# Side-chain substitutions in an antibody Fv against a Deinococcus DUF6504 protein

The surface this Fv covered on its target, a DUF6504 domain-containing protein from Deinococcus, consisted of a patch of β-strands and an adjoining loop. The strands mixed charged and aromatic side chains, while the loop presented small residues and a pair of tryptophans.

Target sequence: MRVVSEPVQVQVRGGTPQALLWRSRRYAVRSVLDEWRAAGRWWLHEAPRDYWLLDTPALTAEVYRTRTQTGFTWMLSRIAD

Starting Fv: VH: QVQLQESGPGLVKPSETLSLTCTVSGFSVFNMYIHWVRQAPGKGLEWLGVIDSKGQTSYNTPFTSRLTISVDTSKNQFSLKLSSVTAADTAVYYCARIKIDYSFHWGQGTLVTVSS VL: EIVLTQSPDFQSVTPKEKVTITCRASQSVDHKLHWYQQKPDQSPKLLIKHVSNLDSGIPSRFSGSGSGTDFTLTINSLEAEDAATYYCQQGYSGYTTFGQGTKLEIK

Backbone model:
């Protein structure tokens, strides 16, 4: 997979990603291949990141969200196309 | 699906170093944390420490002088070394990953026996 | 360090009875307390997450309650397959700890 590191939008239903909106395109999620939390490092005061590995017809996307004052922000971390 | 598989020598002599590997299959370890937990026979679960994919660690206090946890992202491998072992270090050793709900996704575990 | 203390350490129980296991934290863990079941030669299995939420596929005879520092796992109408060791786990601090375990045996 290659690093992207770009802000994105993710459509969520029932707590689960349904589509990735990136560079004016919509990528429907076929399945969630993996999900995990990068958290528990109290010694760094690190904000938690919730990761999903998303399977779509066009690409595999690793996305994460971070809580903000008004909700969540989403990042596209890496892709394989 | 991601799988975690522990491997190690099974038997270690007292005063030597216990060395274990956790192999992550299915996906790259680039953005994940791995926890190590052990369980002595007939005893409870004991958290040892955690490492991120960049090699940053935190250890449970009793182990800070003897425990080293490391990562090799090119091999999708995490390693544990515990020095100066005694019979009290005999246990099943698990690697694990935290799910979004804060529960653990466990590996199968590997038994390490410390004996002469 | 957050210490979790379970009670009892061991209990011999009769099928169909109600069983209560307690977990007390040395300081508040909010709602970030989980319960695991472990049978011999198996990895721990998640039963209940966030105090009271049953994991997928867990029988409804299992329930959890509590808040802050005092938590309870209840098995209503115990079945023979419930003979196991039960652990609480806190996920509140940057590292995690487990209770010492409660072993249930069937009479």

HC and LC mark the binder's heavy and light chains, and residues without either label belong to the target. Numbering is sequential along each chain, not an antibody scheme. Each trial was made on the best design so far, called the parent. All structures and changes in binding were computed, not measured.

## Trial 1: HC Lys99Gly

HC Lys99, in CDR-H3, only grazed Glu35 and Arg37. The HC Lys99Gly variant was predicted to bind the target worse, so the parent stayed.

The variant could not be placed reliably on the target. With so little direct contact to lose, a plausible cause is that glycine made the loop too flexible.

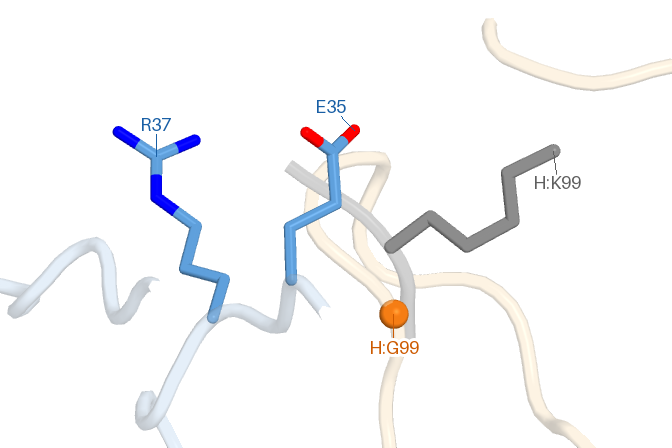
HC Lys99Gly, with the old side chain in gray, the new residue in orange and the target's Glu35 and Arg37 in blue. These views use one predicted model apiece and draw its polar contacts as dashes; the text counts only contacts that most of the models share.

## Trial 2: HC Phe30Asp/Lys99Gly/Ile100Thr and LC Asp55His

The same glycine came with three more substitutions. HC Phe30 in CDR-H1 lay against Arg78, while LC Asp55 in CDR-L2 had no lasting contact. HC Ile100 in CDR-H3 nestled among Glu35, Trp36, Arg37, Asp50 and Trp52, with a backbone hydrogen bond to Arg37.

The computed verdict was that binding worsened, and the set was dropped. No dependable pose emerged. HC Lys99Gly was a suspect, having been unfavorable alone, but the others may have contributed.

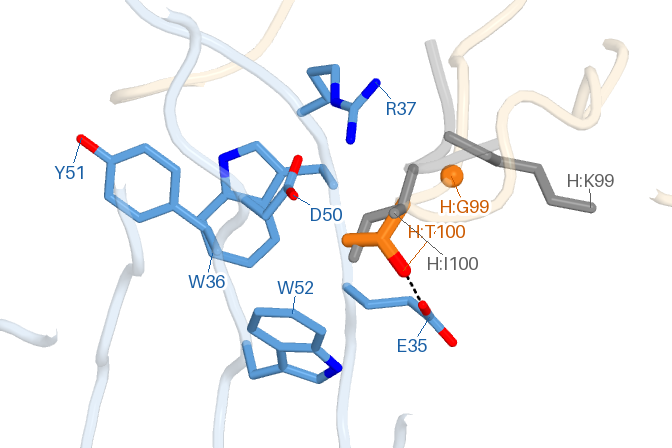
HC Ile100Thr/Lys99Gly beside the target's Glu35, Trp36, Arg37, Asp50 and Trp52.

## Trial 3: HC Tyr33Glu

HC Tyr33, in CDR-H1, rested on Ala38 and Ala39, where the target's strand runs into the loop. Predicted affinity improved after HC Tyr33Glu, and the variant became the parent.

Glutamate kept both contacts and added hydrogen bonds to the backbone of Ala39 and Gly40. Small residues often leave backbone NH groups accessible, and a carboxylate is a good acceptor for them, which probably explains the gain.

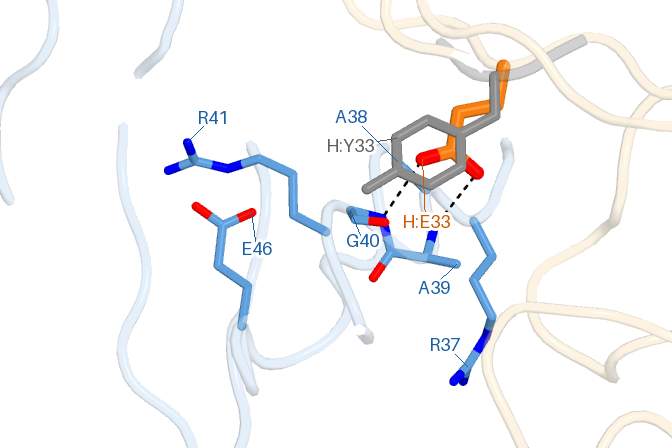
HC Tyr33Glu with the target's Arg37, Ala38, Ala39, Gly40 and Arg41.

## Trial 4: HC Arg97His/Lys99Phe/Ile100Thr/Tyr102Pro

All four sites lay in CDR-H3. HC Arg97 formed a salt bridge with Asp34 and leaned on Trp36, and HC Lys99 brushed Glu35 through Arg37. HC Ile100 sat against Glu35, Trp36, Asp50 and Trp52, while HC Tyr102 touched and hydrogen-bonded to Arg37.

The prediction flagged affinity as sharply down, so the parent was retained. The variant had no trustworthy pose. Histidine is shorter than arginine and mostly neutral, and proline constrains the backbone, so both contacts and loop shape may have suffered. No single substitution could be blamed.

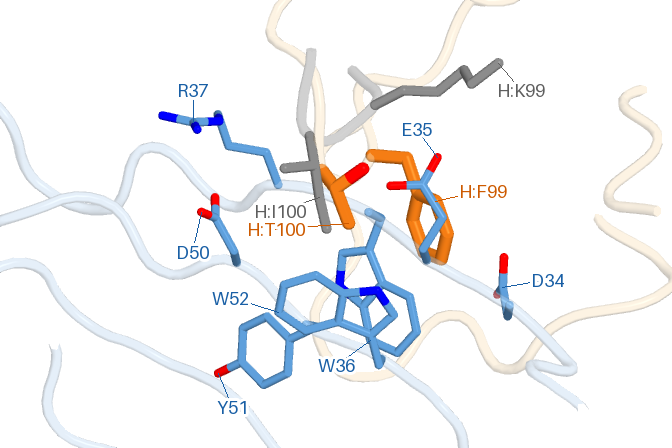
HC Ile100Thr/Lys99Phe, laid onto the parent's pose, near the target's Asp34 to Arg37 and Asp50 to Trp52.

## Trial 5: HC Ile100Leu

This time HC Ile100, with its packing across the strands and its backbone hydrogen bond to Arg37, was changed alone. Carrying HC Ile100Leu, the binder was expected to attach less firmly, and isoleucine stayed.

Leucine reached much the same surface, but the hydrogen bond disappeared, as did the packing of HC Ile98 against Arg37. Isoleucine branches at the β-carbon and favors an extended backbone, so it may have held this stretch in better register.

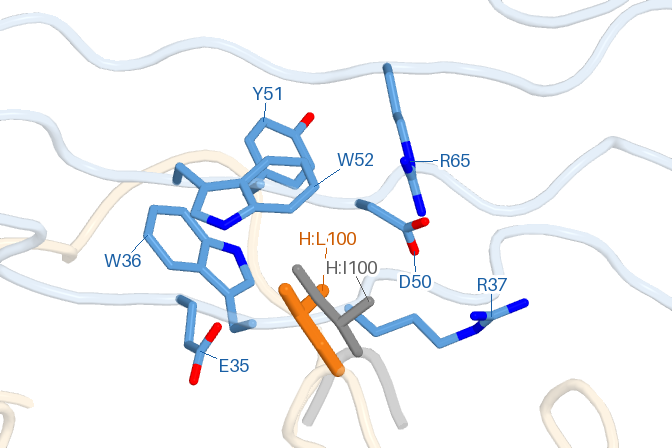
HC Ile100Leu among the target's Glu35, Trp36, Arg37, Asp50 and Trp52.

## Trial 6: HC Phe30Asp/Gln56Asn/Ile100Thr and LC Gly94Tyr

In the parent, HC Phe30 met Arg78, HC Gln56 in CDR-H2 met Arg41, and HC Ile100 occupied its site on the strands. LC Gly94, in CDR-L3, skimmed Ala39 and Trp42. The modelled verdict was that binding held about steady, and the set was not adopted.

HC Asp30 made a salt bridge with Arg78, HC Asn56 touched Arg41 and Trp43, and LC Tyr94 settled against Ala39 and Trp42. HC Thr100 kept the packing and hydrogen-bonded to Glu35, but lacked the backbone bond to Arg37. Gains and losses may have cancelled.

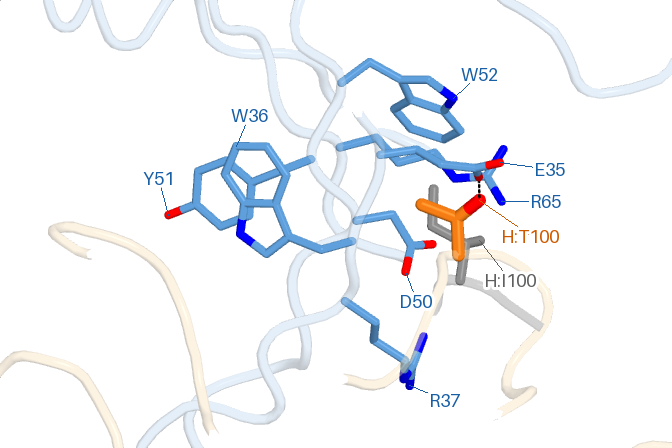
HC Ile100Thr with the target's Glu35, Trp36, Arg37, Asp50 and Trp52.

## Trial 7: HC Ile98Leu

HC Ile98, in CDR-H3, lay against Arg37 and shared a backbone-to-backbone hydrogen bond with it. The HC Ile98Leu variant was predicted to bind better and became the parent.

Leucine kept the hydrogen bond but not the packing. Elsewhere, HC Ser28 gained a hydrogen bond to Asp34 and contact with Trp36, while HC Phe27 left Leu33. The local contacts do not explain the improvement, though a small resettling of CDR-H1 might.

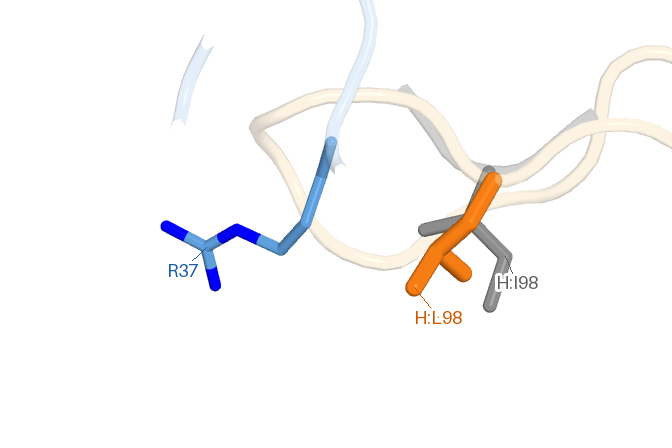
HC Ile98Leu next to the target's Arg37.

## Trial 8: HC Gln56Asn and LC Gly91Ala

HC Gln56 now both touched and hydrogen-bonded to Arg41, whereas LC Gly91 in CDR-L3 had no consistent contact. Computed affinity improved after this pair, and both were carried forward.

HC Asn56 stayed against Arg41 without the hydrogen bond, and LC Ala91 remained off the target. HC Phe27 regained Leu33, and HC Ser28 lost its recent contacts. None of this clearly accounts for the gain. Either substitution might have reduced flexibility, but neither was tried alone.

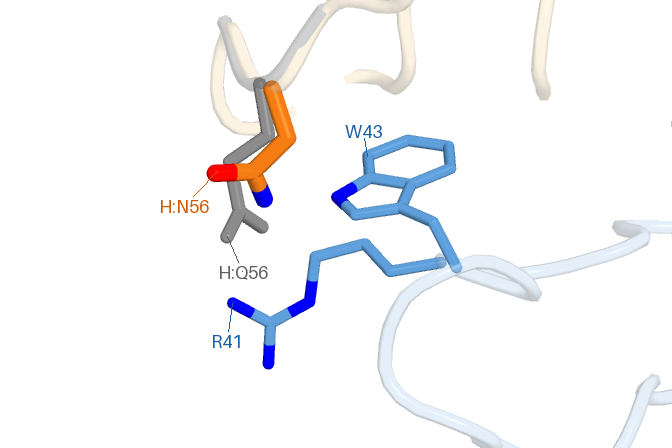
HC Gln56Asn near the target's Arg41 and Trp43.

## Trial 9: HC Phe27Val/Thr57Pro

HC Phe27, in CDR-H1, covered Leu33 and Leu53, while HC Thr57 in CDR-H2 just reached Trp43. Predicted affinity went down, and the pair was discarded.

HC Val27 touched Asp34 instead of the leucines, and HC Pro57 had no stable contact. Valine was probably too short for that hydrophobic patch, although proline may also have strained CDR-H2.

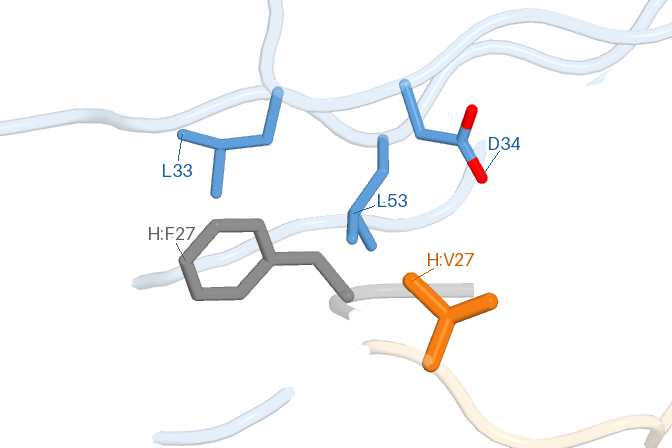
HC Phe27Val with the target's Leu33, Asp34 and Leu53.

## Trial 10: HC Met32Leu and LC Gly94Leu

Both old residues made only glancing contact, HC Met32 in CDR-H1 with Trp36 and LC Gly94 with Ala39 and Trp42. With the two leucines, the binder was expected to hold less firmly, so the parent stood.

LC Leu94 pressed against Trp42, but HC Leu32 lost touch with the target. Branched leucine may have fitted poorly in place of flexible methionine, though the cost could have come from either site.

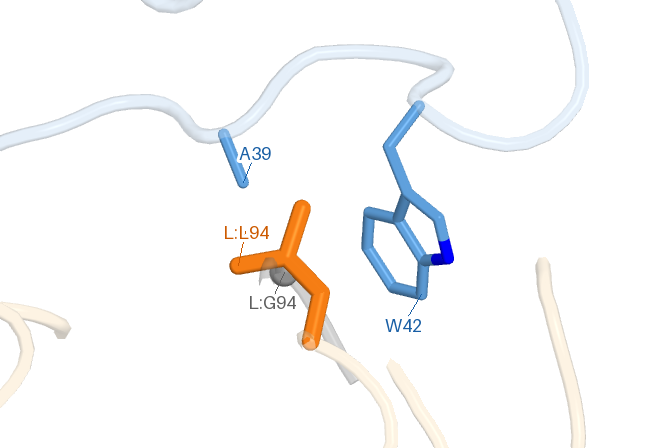
LC Gly94Leu beside the target's Ala39 and Trp42.

## Trial 11: HC Asp52Asn/Ser58Lys and LC Gly94Tyr/Tyr95Phe

In CDR-H2, HC Asp52 had no regular contact and HC Ser58 lay against Trp42 and Trp43. In CDR-L3, LC Gly94 grazed Ala39 and Trp42, and LC Tyr95 rested on Trp42. The predicted verdict was improved binding, and all four substitutions entered the parent.

HC Lys58 contacted both tryptophans, while HC Asn52 still had no steady partner. LC Tyr94 took up packing against Trp42 as LC Phe95 receded to a light touch. Lysine's long, positively charged side chain and tyrosine's ring both suit indole surfaces, so either may have helped, but the credit belongs to the set.

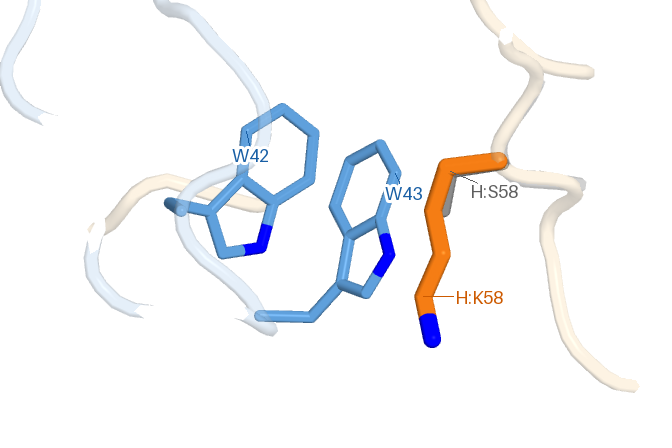
HC Ser58Lys with the target's Trp42 and Trp43.

## Trial 12: HC Arg97Lys

HC Arg97 paired with Asp34, hydrogen-bonded to the Glu35 backbone and leaned on Trp36. The HC Arg97Lys variant was predicted to bind worse, and arginine was kept.

Lysine preserved the salt bridge and the Trp36 contact but missed Glu35. HC Asn31 also lost its hydrogen bond to Ser77, while HC Gln1, HC Val2 and HC Ser28 gained bonds to Leu33, Asp34 and Arg78, respectively. Charge alone seemed insufficient, perhaps because arginine's broad guanidinium group served two partners at once.

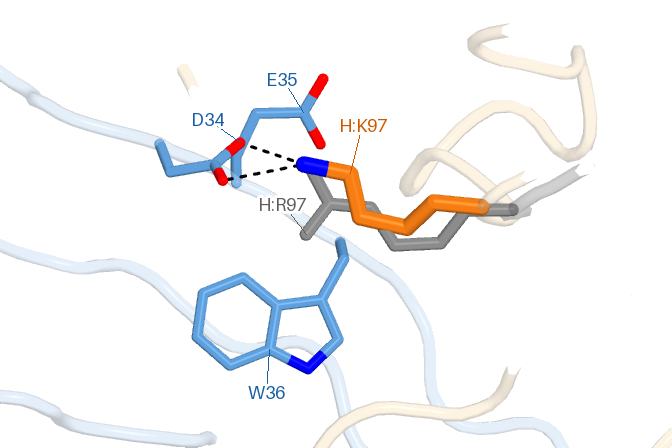
HC Arg97Lys beside the target's Asp34, Glu35 and Trp36.

## Trial 13: HC Glu33Thr

HC Glu33 contacted Ala38 and Ala39 and bonded to the backbone of Ala39 and Gly40. Modelled affinity was greatly reduced after HC Glu33Thr, so glutamate stayed.

Threonine held on to Ala39 alone. HC Phe27 lost Leu33 and Asp34, and HC Asn31 traded its hydrogen bond with Glu62 for one with Tyr51. HC Asn52 gained packing and a hydrogen bond at Ala39. A short, neutral side chain apparently could not span the loop backbone as glutamate had, and the disturbance seemed to spread along CDR-H1.

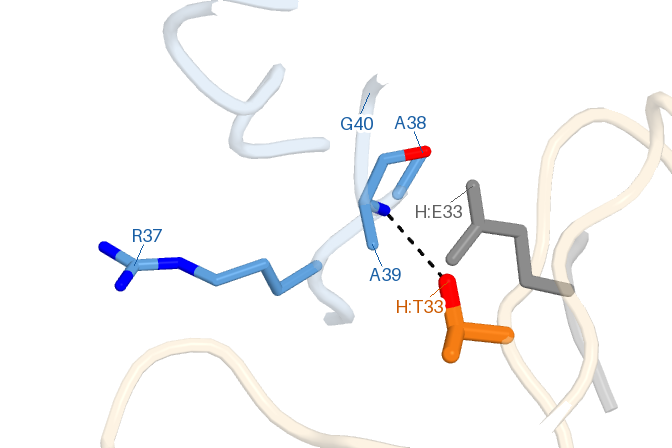
HC Glu33Thr with the target's Arg37, Ala38, Ala39 and Gly40.

## Trial 14: LC Tyr94Trp

LC Tyr94 lay against Trp42. With LC Tyr94Trp, computed affinity came out essentially flat, and the parent was unchanged.

Tryptophan kept Trp42 and also reached Pro48. That extra contact may have been too peripheral to matter.

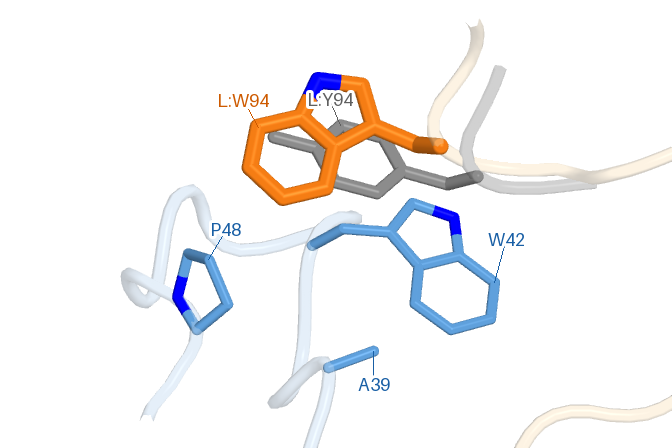
LC Tyr94Trp near the target's Ala39, Trp42 and Pro48.

## Trial 15: LC Tyr94Phe

This substitution removed the hydroxyl from LC Tyr94, whose partner was Trp42. Carrying LC Tyr94Phe, the binder was expected to attach about as firmly, and tyrosine was retained.

Phenylalanine also touched Trp42 and Pro48. The three aromatics behaved alike, suggesting that neither the hydroxyl nor ring size mattered much here.

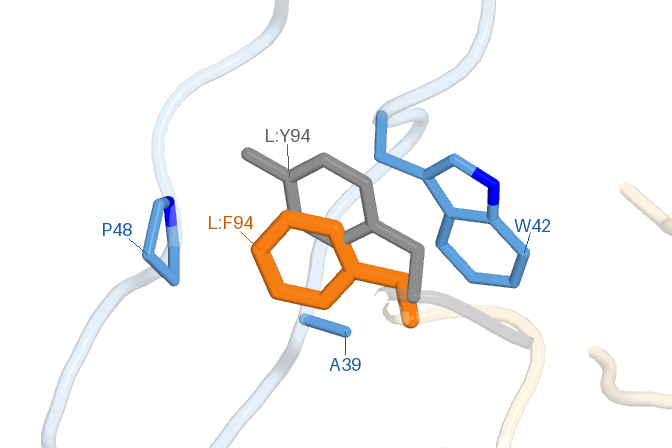
LC Tyr94Phe near the target's Ala39, Trp42 and Pro48.

## The resulting design: HC Tyr33Glu/Asp52Asn/Gln56Asn/Ser58Lys/Ile98Leu and LC Gly91Ala/Gly94Tyr/Tyr95Phe

The best design overall was the parent established in trial 11. It was predicted to bind far better than the starting Fv, with moderate confidence in the modelled interface.

Final Fv: VH: QVQLQESGPGLVKPSETLSLTCTVSGFSVFNMEIHWVRQAPGKGLEWLGVINSKGNTKYNTPFTSRLTISVDTSKNQFSLKLSSVTAADTAVYYCARLKIDYSFHWGQGTLVTVSS VL: EIVLTQSPDFQSVTPKEKVTITCRASQSVDHKLHWYQQKPDQSPKLLIKHVSNLDSGIPSRFSGSGSGTDFTLTINSLEAEDAATYYCQQAYSYFTTFGQGTKLEIK

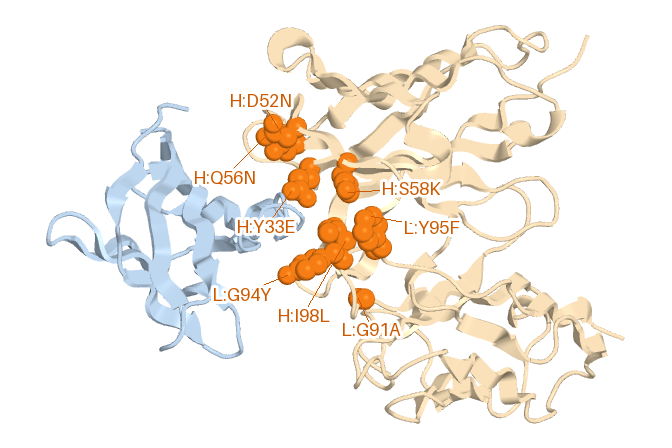
The whole final complex, with the target in pale blue, the binder in pale orange and side chains that differ from the start as orange spheres.

## What this target wants from a binder

The predictions favored a heavy chain that engaged the target's backbone from Glu35 to Gly40. Glutamate at HC 33 outperformed tyrosine and threonine, and arginine at HC 97 outperformed lysine. Beside Arg37, leucine was preferred at HC 98 but isoleucine at HC 100, so even isomers were not interchangeable. HC Asn31, bonded to Trp36, Glu62 and Ser77, and HC Tyr102, bonded to Arg37, completed the polar network, though neither was changed alone.

Around that core, the favored design placed HC Phe27 on Leu33 and Leu53, HC Phe30 on Arg78 and HC Asn56 on Arg41. HC Lys58 lay against Trp42 and Trp43, with HC Trp47, HC Val50 and an aromatic at LC 94 also covering Trp42. Support for these choices was weaker, coming mostly from contacts and combined substitutions.

The predictions argued against glycine at HC 99, threonine at HC 33 and the multiple CDR-H3 changes of trial 4, and more tentatively against shrinking HC Phe27. Extra contacts did not reliably improve predicted binding, so the safer course appeared to be preserving the hydrogen bonds along the target's strand and loop.